# Design review: a minibinder for a SecDF P1 head subdomain-containing protein

The target is a SecDF P1 head subdomain-containing protein from Burkholderia ubonensis, and the sequence used may represent just one domain.

Target sequence: MSLRWAALFCACGLSTTVFAEPALFQLNSSCDFSDISLRIYKDGPYNSVTQEIPVSLYVTLTPDAQARMTEVTSRNLKKEIALVIDGKQIRVITVQEVIHNSNLQIPLNHRDVYDLLPKLLVKKEVGACSSR

Starting minibinder, 79 residues: MDEAIEELLDYIFSYAESAEDNEDDVYFQISYNDDGYLIIQYAGDDDDDDVEYIYLKVNDDGSIDIYYSDEYSDDFEEL

Predicted starting complex, target first:
Amino acid sequence: MSLRWAALFCACGLSTTVFAEPALFQLNSSCDFSDISLRIYKDGPYNSVTQEIPVSLYVTLTPDAQARMTEVTSRNLKKEIALVIDGKQIRVITVQEVIHNSNLQIPLNHRDVYDLLPKLLVKKEVGACSSR
Amino acid sequence: MDEAIEELLDYIFSYAESAEDNEDDVYFQISYNDDGYLIIQYAGDDDDDDVEYIYLKVNDDGSIDIYYSDEYSDDFEEL
Repeated sequence: MSLRWAALFCACGLSTTVFAEPALFQLNSSCDFSDISLRIYKDGPYNSVTQEIPVSLYVTLTPDAQARMTEVTSRNLKKEIALVIDGKQIRVITVQEVIHNSNLQIPLNHRDVYDLLPKLLVKKEVGACSSR
Repeated sequence: MDEAIEELLDYIFSYAESAEDNEDDVYFQISYNDDGYLIIQYAGDDDDDDVEYIYLKVNDDGSIDIYYSDEYSDDFEEL
């Protein structure tokens, strides 16, 4: 209701208007993915700063999740969206074009792997994911 | 259950770092199907005979059993 409560008062401290927080794109791993694969491999894009071995999460979106991805990216062309998986913000990406592909490769840092893998391994009831 | 997963991940990342020192190509794949089982494979490189299969079974109470095999087994797929 009151998005203006503390955000309005942010003007006193930060002067950074939250000029439109990136739209959130939320995925629930127990109902939005029909296939999940985590790959840890030497030939992937590695983070030269951390020198972590590359990790990528490969997912296939369900048709409903893919439709939501297409809608969110079509509404936010050239804007940022925040990708959230199981309540954890994984990254903020700039939408270069509408994403119609249901197969996604999502680079993860090692901390994201530790946080997500336990949730990825637990199959949840679909009803909790669907807003119906 | 998180503790077992963390130990598995610690093992995997430590193994990958050790293989890098030996100039071996290493990858590790964790896959999940609709039945909730994961099949984990890793090898020194894509064509190497050193493929190991790590099977994860998620129990009804949320605990995870970890099994190691040097051969793929479909015993877990029918459970």

The site on the target combines strand residues Ile36 to Tyr41 and Val55, helical residues between His110 and Leu121, and loop residues Lys42, Ile53, Val122 and Lys123.

All structures and binding outcomes here come from computation, not experiment. Each round mutates the best design so far, called the parent, and is judged against it.

## 1. p.Asp25Tyr

Asp25 lies in the binder's first strand. The starting design has no reliable pose, so no contacts can be assigned to it. The predicted outcome of p.Asp25Tyr is a gain in binding, and the variant becomes the parent.

Tyr25 hydrogen bonds to the target's Arg39 and packs against both Arg39 and Tyr41. Its ring probably gives these large side chains a surface to rest on that a short carboxylate cannot, helping to settle the strand.

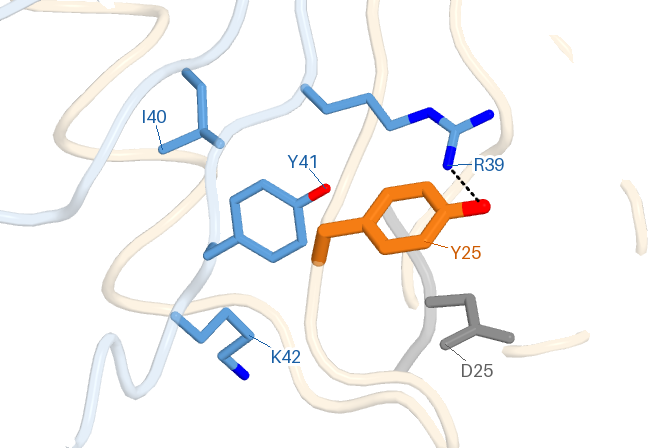
The p.Asp25Tyr site with target Arg39, Ile40, Tyr41 and Lys42, the old binder overlaid on the new pose; close-ups show the old side chain in gray, the new in orange and target residues in blue. The close-ups each come from a single predicted structure, whose polar contacts are dashed; some don't hold up in repeat predictions, and the text doesn't count them.

## 2. p.Phe28Leu

Phe28, in the same binder strand, pairs its backbone with target Leu38 and packs on target Ile40. Against the parent, p.Phe28Leu likely loses on binding and is dropped.

The variant cannot be placed on the target with confidence. Leucine is still hydrophobic, which suggests that the size and shape of the ring matter too.

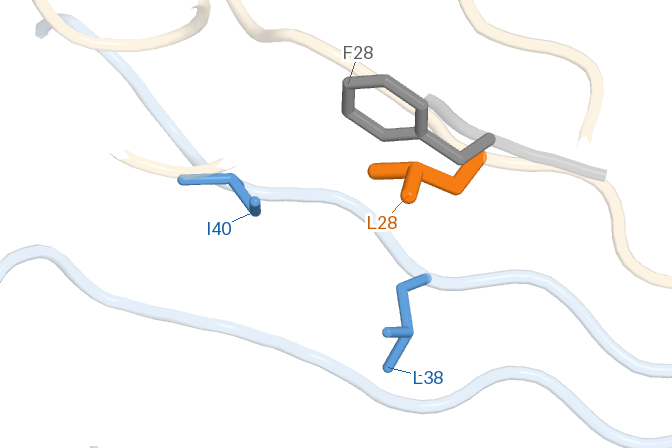
The p.Phe28Leu site with target Leu38 and Ile40.

## 3. p.Tyr32Gln

Tyr32, further along the binder strand, hydrogen bonds to the backbone of target Leu120 and packs on Lys123. With p.Tyr32Gln introduced, predicted affinity holds about steady, and the parent stays.

Gln32 only grazes Lys123. Binder Ala16 loses target Ile40, and binder Tyr25 loses Arg39. Meanwhile the binder's first helix gains contacts, with Ile5 on target Leu117, Asp10 hydrogen bonding to Tyr114 and Phe13 on His110. These gains may offset the losses.

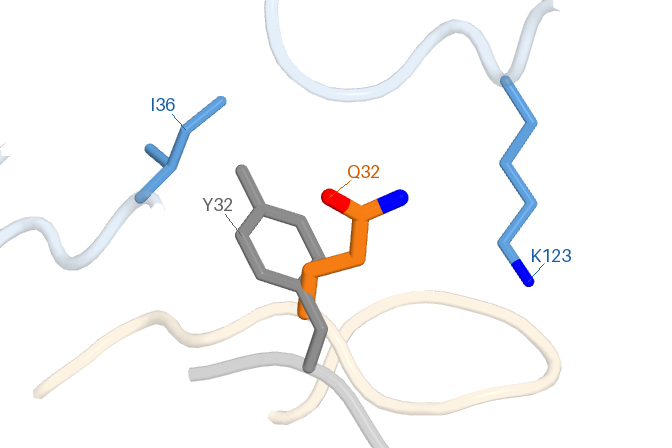
The p.Tyr32Gln site with target Ile36 and Lys123, the old binder overlaid on the new pose.

## 4. p.Phe28Gln

This round returns to binder Phe28, with its backbone bond to target Leu38 and its packing on Ile40. Here p.Phe28Gln sharply lowers predicted binding and is discarded.

No dependable pose emerges. Glutamine gives up the ring and puts a polar amide beside hydrophobic residues, which may be why it costs more than leucine.

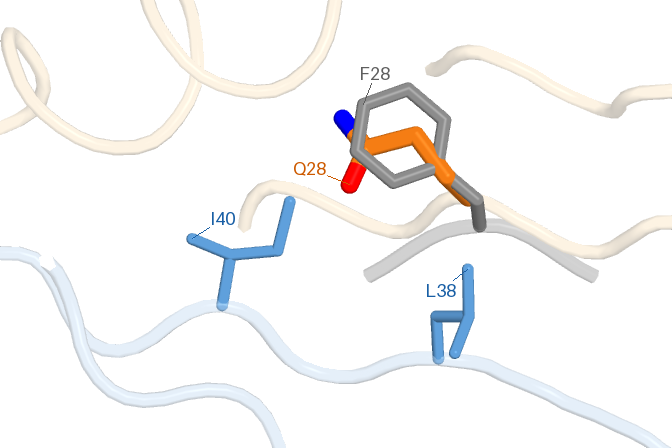
The p.Phe28Gln site with target Leu38 and Ile40, the variant overlaid on the earlier design's pose.

## 5. p.Ala19Glu

Ala19, in the binder's first helix, just brushes target Lys42. In the prediction, p.Ala19Glu appears to impair binding, so alanine stays.

Glu19 also only brushes Lys42, forming no salt bridge despite the opposite charges. Binder Met1 gains packing on target Tyr114, while binder Tyr25 loses its hydrogen bond to Arg39. That loss may contribute, but the contacts at position 19 do not explain the result.

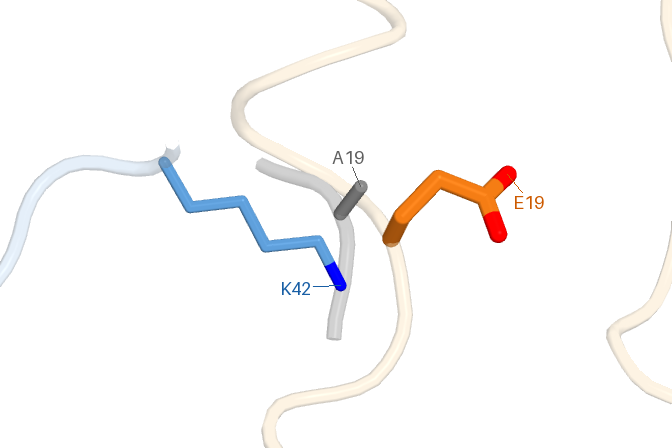
The p.Ala19Glu site with target Lys42.

## 6. p.Phe28Tyr

This mutation adds a hydroxyl to binder Phe28, the residue that pairs with target Leu38 and rests on Ile40. The computed outcome of p.Phe28Tyr is a loss of binding, and the parent is kept.

Tyr28 makes only glancing contact with target Leu38 and Arg39. Binder Gln29 loses its hydrogen bond to target Asp35, binder Ile30 its backbone pairing with Ile36, and binder Ala16 its packing on Ile40. The helix contacts gained in round 3 reappear but do not compensate. The hydroxyl probably fits poorly here and pushes the strands apart.

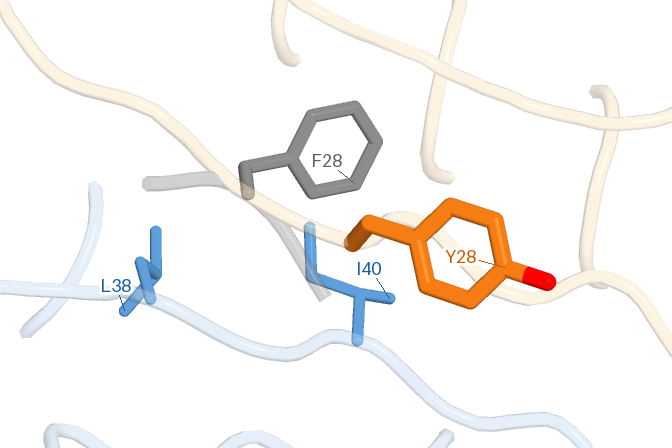
The p.Phe28Tyr site with target Leu38 and Ile40.

## 7. p.Leu9Ile

Leu9, in the binder's first helix, packs on target Val113, Tyr114 and Leu117. Against the parent, p.Leu9Ile likely wins on binding, and it is carried forward.

Ile9 keeps Tyr114 and Leu117 and trades Val113 for Pro118. Binder Asp10 gains a hydrogen bond to Tyr114, and binder Phe13 packs on His110. The two side chains are isomers, so shape is the probable cause: branching nearer the backbone may seat the helix better against the target's helical surface.

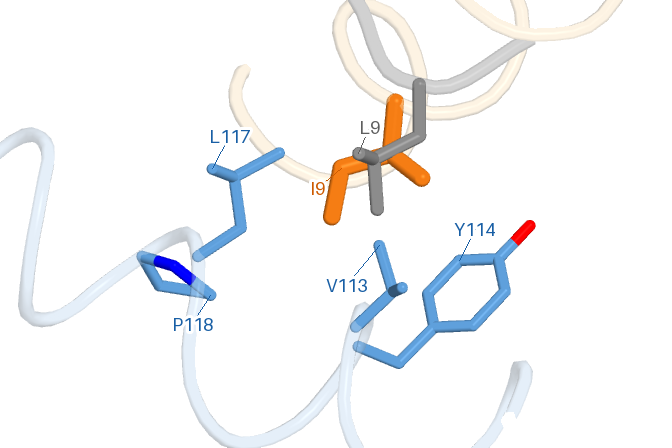
The p.Leu9Ile site with target Val113, Tyr114, Leu117 and Pro118.

## 8. p.Phe28Leu

The mutation from round 2 is now made in the parent carrying Ile9, where Phe28 still pairs with target Leu38 and packs on Ile40. With p.Phe28Leu introduced, modelled affinity falls, and phenylalanine is retained.

This time there is a pose to inspect. Leu28 keeps the backbone bond, but packs on target Leu38 instead of Ile40, and binder Ala16 also loses Ile40. Strand pairing alone seems insufficient, since no replacement at position 28 reproduces the ring's packing on Ile40.

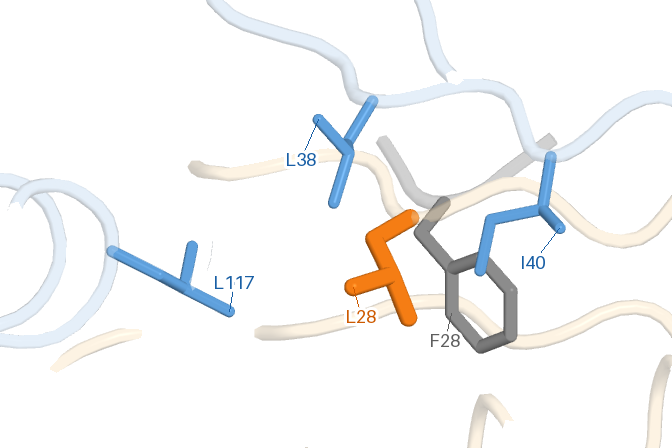
The p.Phe28Leu site with target Leu38, Ile40 and Leu117.

## 9. p.Asp35Asn

The binder's own Asp35 sits in a loop and has no persistent contact with the target. Here p.Asp35Asn keeps predicted binding about steady and is not adopted.

Asn35 finds no lasting partner either. The charge probably lies too far from the interface to matter.

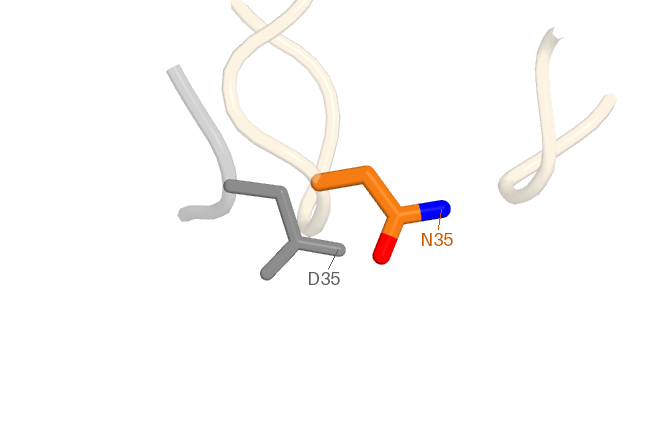
The p.Asp35Asn site, with no target residue near enough to be drawn.

## 10. p.Tyr32His

Binder Tyr32 hydrogen bonds to the backbone of target Leu120 and lies against Lys123. In the model, p.Tyr32His appears to impair binding, and the parent stands.

His32 keeps the Lys123 packing but not the hydrogen bond. Binder Phe13 gains target Tyr114 and binder Ile30 gains Leu121, while binder Asp24 comes close to the like-charged target Asp43. Glutamine lost the same bond without a net cost in an earlier parent, so the bond alone is an incomplete explanation, and the acid pair may contribute.

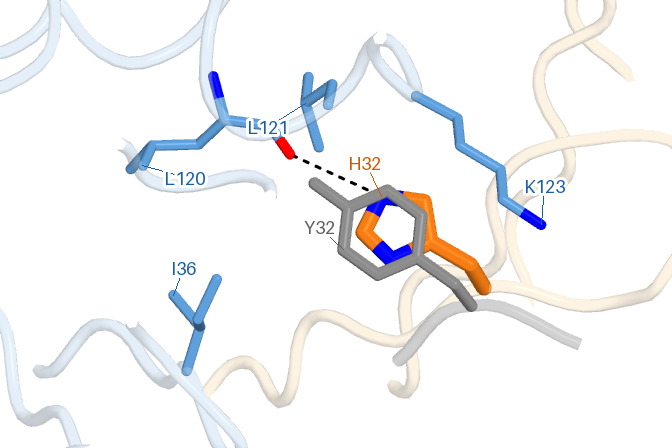
The p.Tyr32His site with target Ile36, Leu120, Leu121 and Lys123.

## 11. p.Asp24His

Asp24, in the loop before the binder's first strand, makes a backbone-to-backbone hydrogen bond with target Lys42. The predicted outcome of p.Asp24His is a large gain in binding, making this the new parent.

His24 preserves that bond, and also hydrogen bonds to and packs on target Asp43. Binder Phe13 adds target Ile53 and Tyr114, and binder Ala19 packs on Lys42. Replacing an acid near Asp43 with a hydrogen-bond donor plausibly turns repulsion into attraction and lets the helix settle closer.

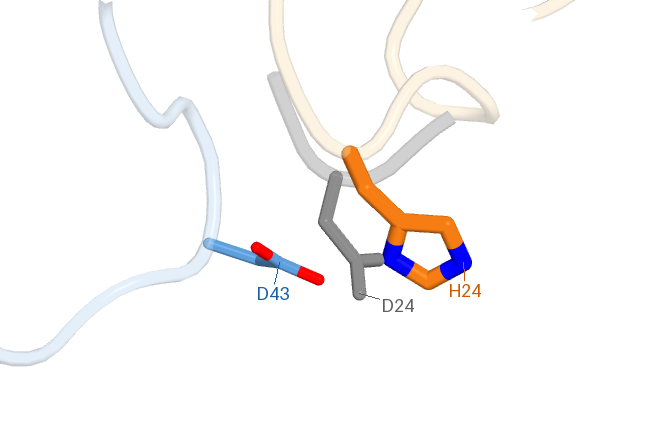
The p.Asp24His site with target Asp43.

## 12. p.Ile5Met

Ile5, early in the binder's first helix, packs on target Pro118 and Leu121. Against the parent, p.Ile5Met likely ties on binding and is not kept.

Met5 covers the same residues, and binder Ile30 picks up Leu121. This patch seems to accept either a branched or a flexible hydrophobic side chain.

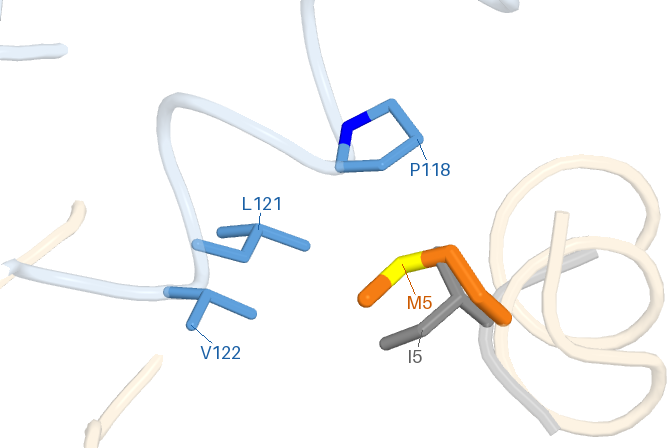
The p.Ile5Met site with target Pro118, Leu121 and Val122.

## 13. p.Gln29Ile

Gln29, in the binder's first strand, hydrogen bonds to target Asp35 and to the backbone of Ile36. With p.Gln29Ile introduced, predicted affinity falls steeply, and the parent remains.

Ile29 packs on target Ser37 but makes neither bond, and binder His24 loses its packing on Asp43. New contacts from binder Glu20, Tyr27 and Ile30, to target Lys42, Arg39 and Leu121 respectively, do not make up the difference. Position 29 faces polar groups and probably needs a side chain that can hydrogen bond with them.

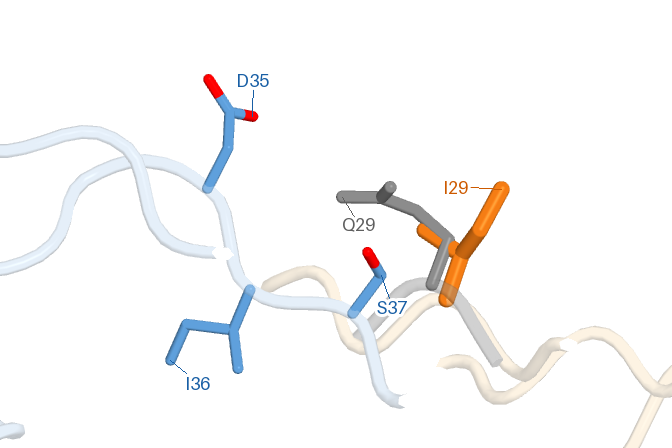
The p.Gln29Ile site with target Asp35, Ile36 and Ser37.

## 14. p.Phe13Glu

Phe13 projects from the binder's first helix onto target Ile40, Ile53, Val55, His110, Val113 and Tyr114. Here p.Phe13Glu greatly lowers computed binding and is dropped.

The complex no longer has a reliable pose. The ring bridges the target's strand and helical surfaces, and a carboxylate is probably a poor occupant of this largely hydrophobic pocket.

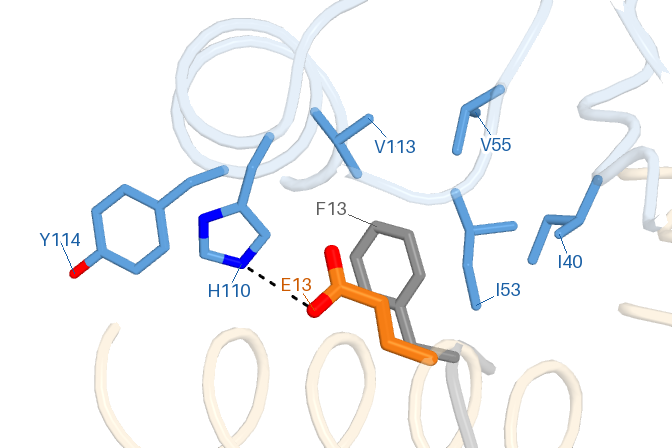
The p.Phe13Glu site with target Ile40, Ile53, Val55, His110, Val113 and Tyr114.

## 15. p.Phe13Ser

Binder Phe13, in that same pocket between target Ile40 and Tyr114, now gives way to a small, neutral residue. In the prediction, p.Phe13Ser appears to impair binding severely, so phenylalanine stays.

Again the pose is uncertain. Serine carries no charge, so the loss of hydrophobic bulk is the likeliest cause common to both substitutions.

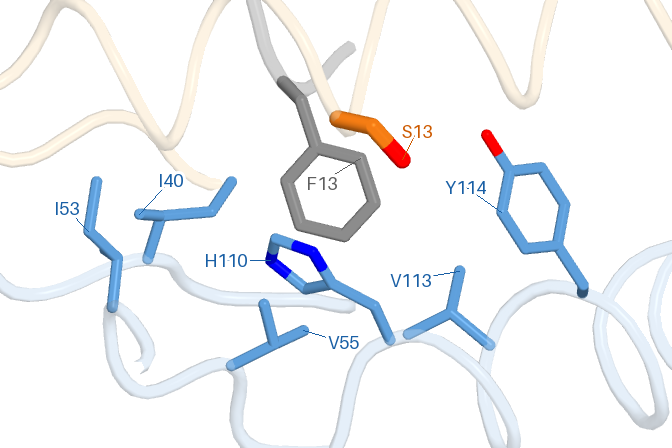
The p.Phe13Ser site with target Ile40, Ile53, Val55, His110, Val113 and Tyr114.

## 16. p.Glu20Leu/p.Glu23His/p.Gln29Asn

Binder Glu20, in the first helix, and Glu23, in the following loop, each only graze target Lys42. Binder Gln29 hydrogen bonds to target Asp35 and the Ile36 backbone. The predicted outcome of p.Glu20Leu/p.Glu23His/p.Gln29Asn is a gain in binding, and all three mutations are kept.

Leu20 packs on target Ile40, Tyr41 and Lys42 and makes a backbone hydrogen bond to Lys42. His23 stays marginal, and Asn29 hydrogen bonds to target Ser37 in place of the glutamine's partners. Binder Ala19 loses its packing and backbone bond with Lys42, and binder His24 its hydrogen bond to Asp43. Added hydrophobic packing with a polar residue retained at 29 is a plausible explanation, but no mutation can be credited individually.

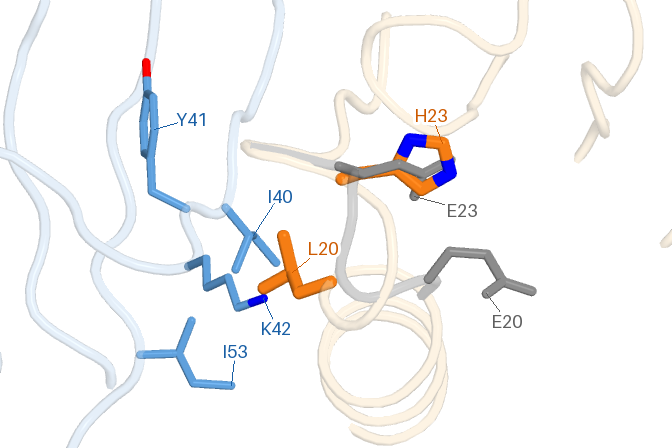
The p.Glu20Leu/p.Glu23His sites with target Ile40, Tyr41, Lys42 and Ile53, the old binder overlaid on the new pose.

## The resulting design

The best design is the round 16 variant, p.Leu9Ile/p.Glu20Leu/p.Glu23His/p.Asp24His/p.Asp25Tyr/p.Gln29Asn. It is predicted to bind far better than the start, with a confidently modelled interface.

Final sequence: MDEAIEELIDYIFSYAESALDNHHYVYFNISYNDDGYLIIQYAGDDDDDDVEYIYLKVNDDGSIDIYYSDEYSDDFEEL

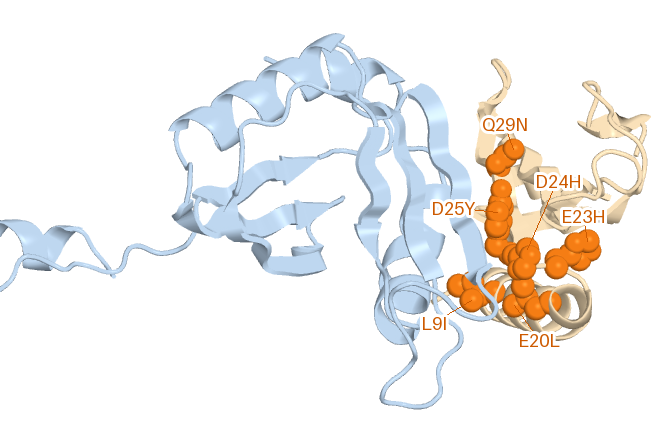
The whole final complex, with the target in pale blue, the binder in pale orange and side chains that differ from the start as orange spheres.

## What this target wants from a binder

The predictions favor a strand paired along the target's strand, with a helix packed beside it. Binder His24, Val26, Phe28 and Ile30 make backbone bonds to target Lys42, Ile40, Leu38 and Ile36 respectively. Along this stretch the models prefer histidine over aspartate at 24, near target Asp43, and tyrosine at 25, against Arg39 and Tyr41. They also prefer phenylalanine at 28 and a polar amide at 29. Tyr32 reaches target Leu120 and Lys123, though glutamine ties with it in an early parent.

On the binder helix, the predictions favor a large hydrophobic residue at 13, with phenylalanine filling the pocket between target Ile40 and Tyr114. Isoleucine is preferred to leucine at 9, and either isoleucine or methionine serves at 5. Binder Asp10 hydrogen bonds to Tyr114, while Ala16 and Leu20 help cover Ile40, although Leu20 is tested only in combination. The binder's Leu38, Ile40 and Val58 add packing on target Leu121 and Val122, but no round varies them.

The predictions argue most strongly against glutamate or serine at binder position 13, aspartate at 24, glutamine at 28 and isoleucine at 29. They also disfavor leucine or tyrosine at 28, glutamate at 19 and histidine at 32.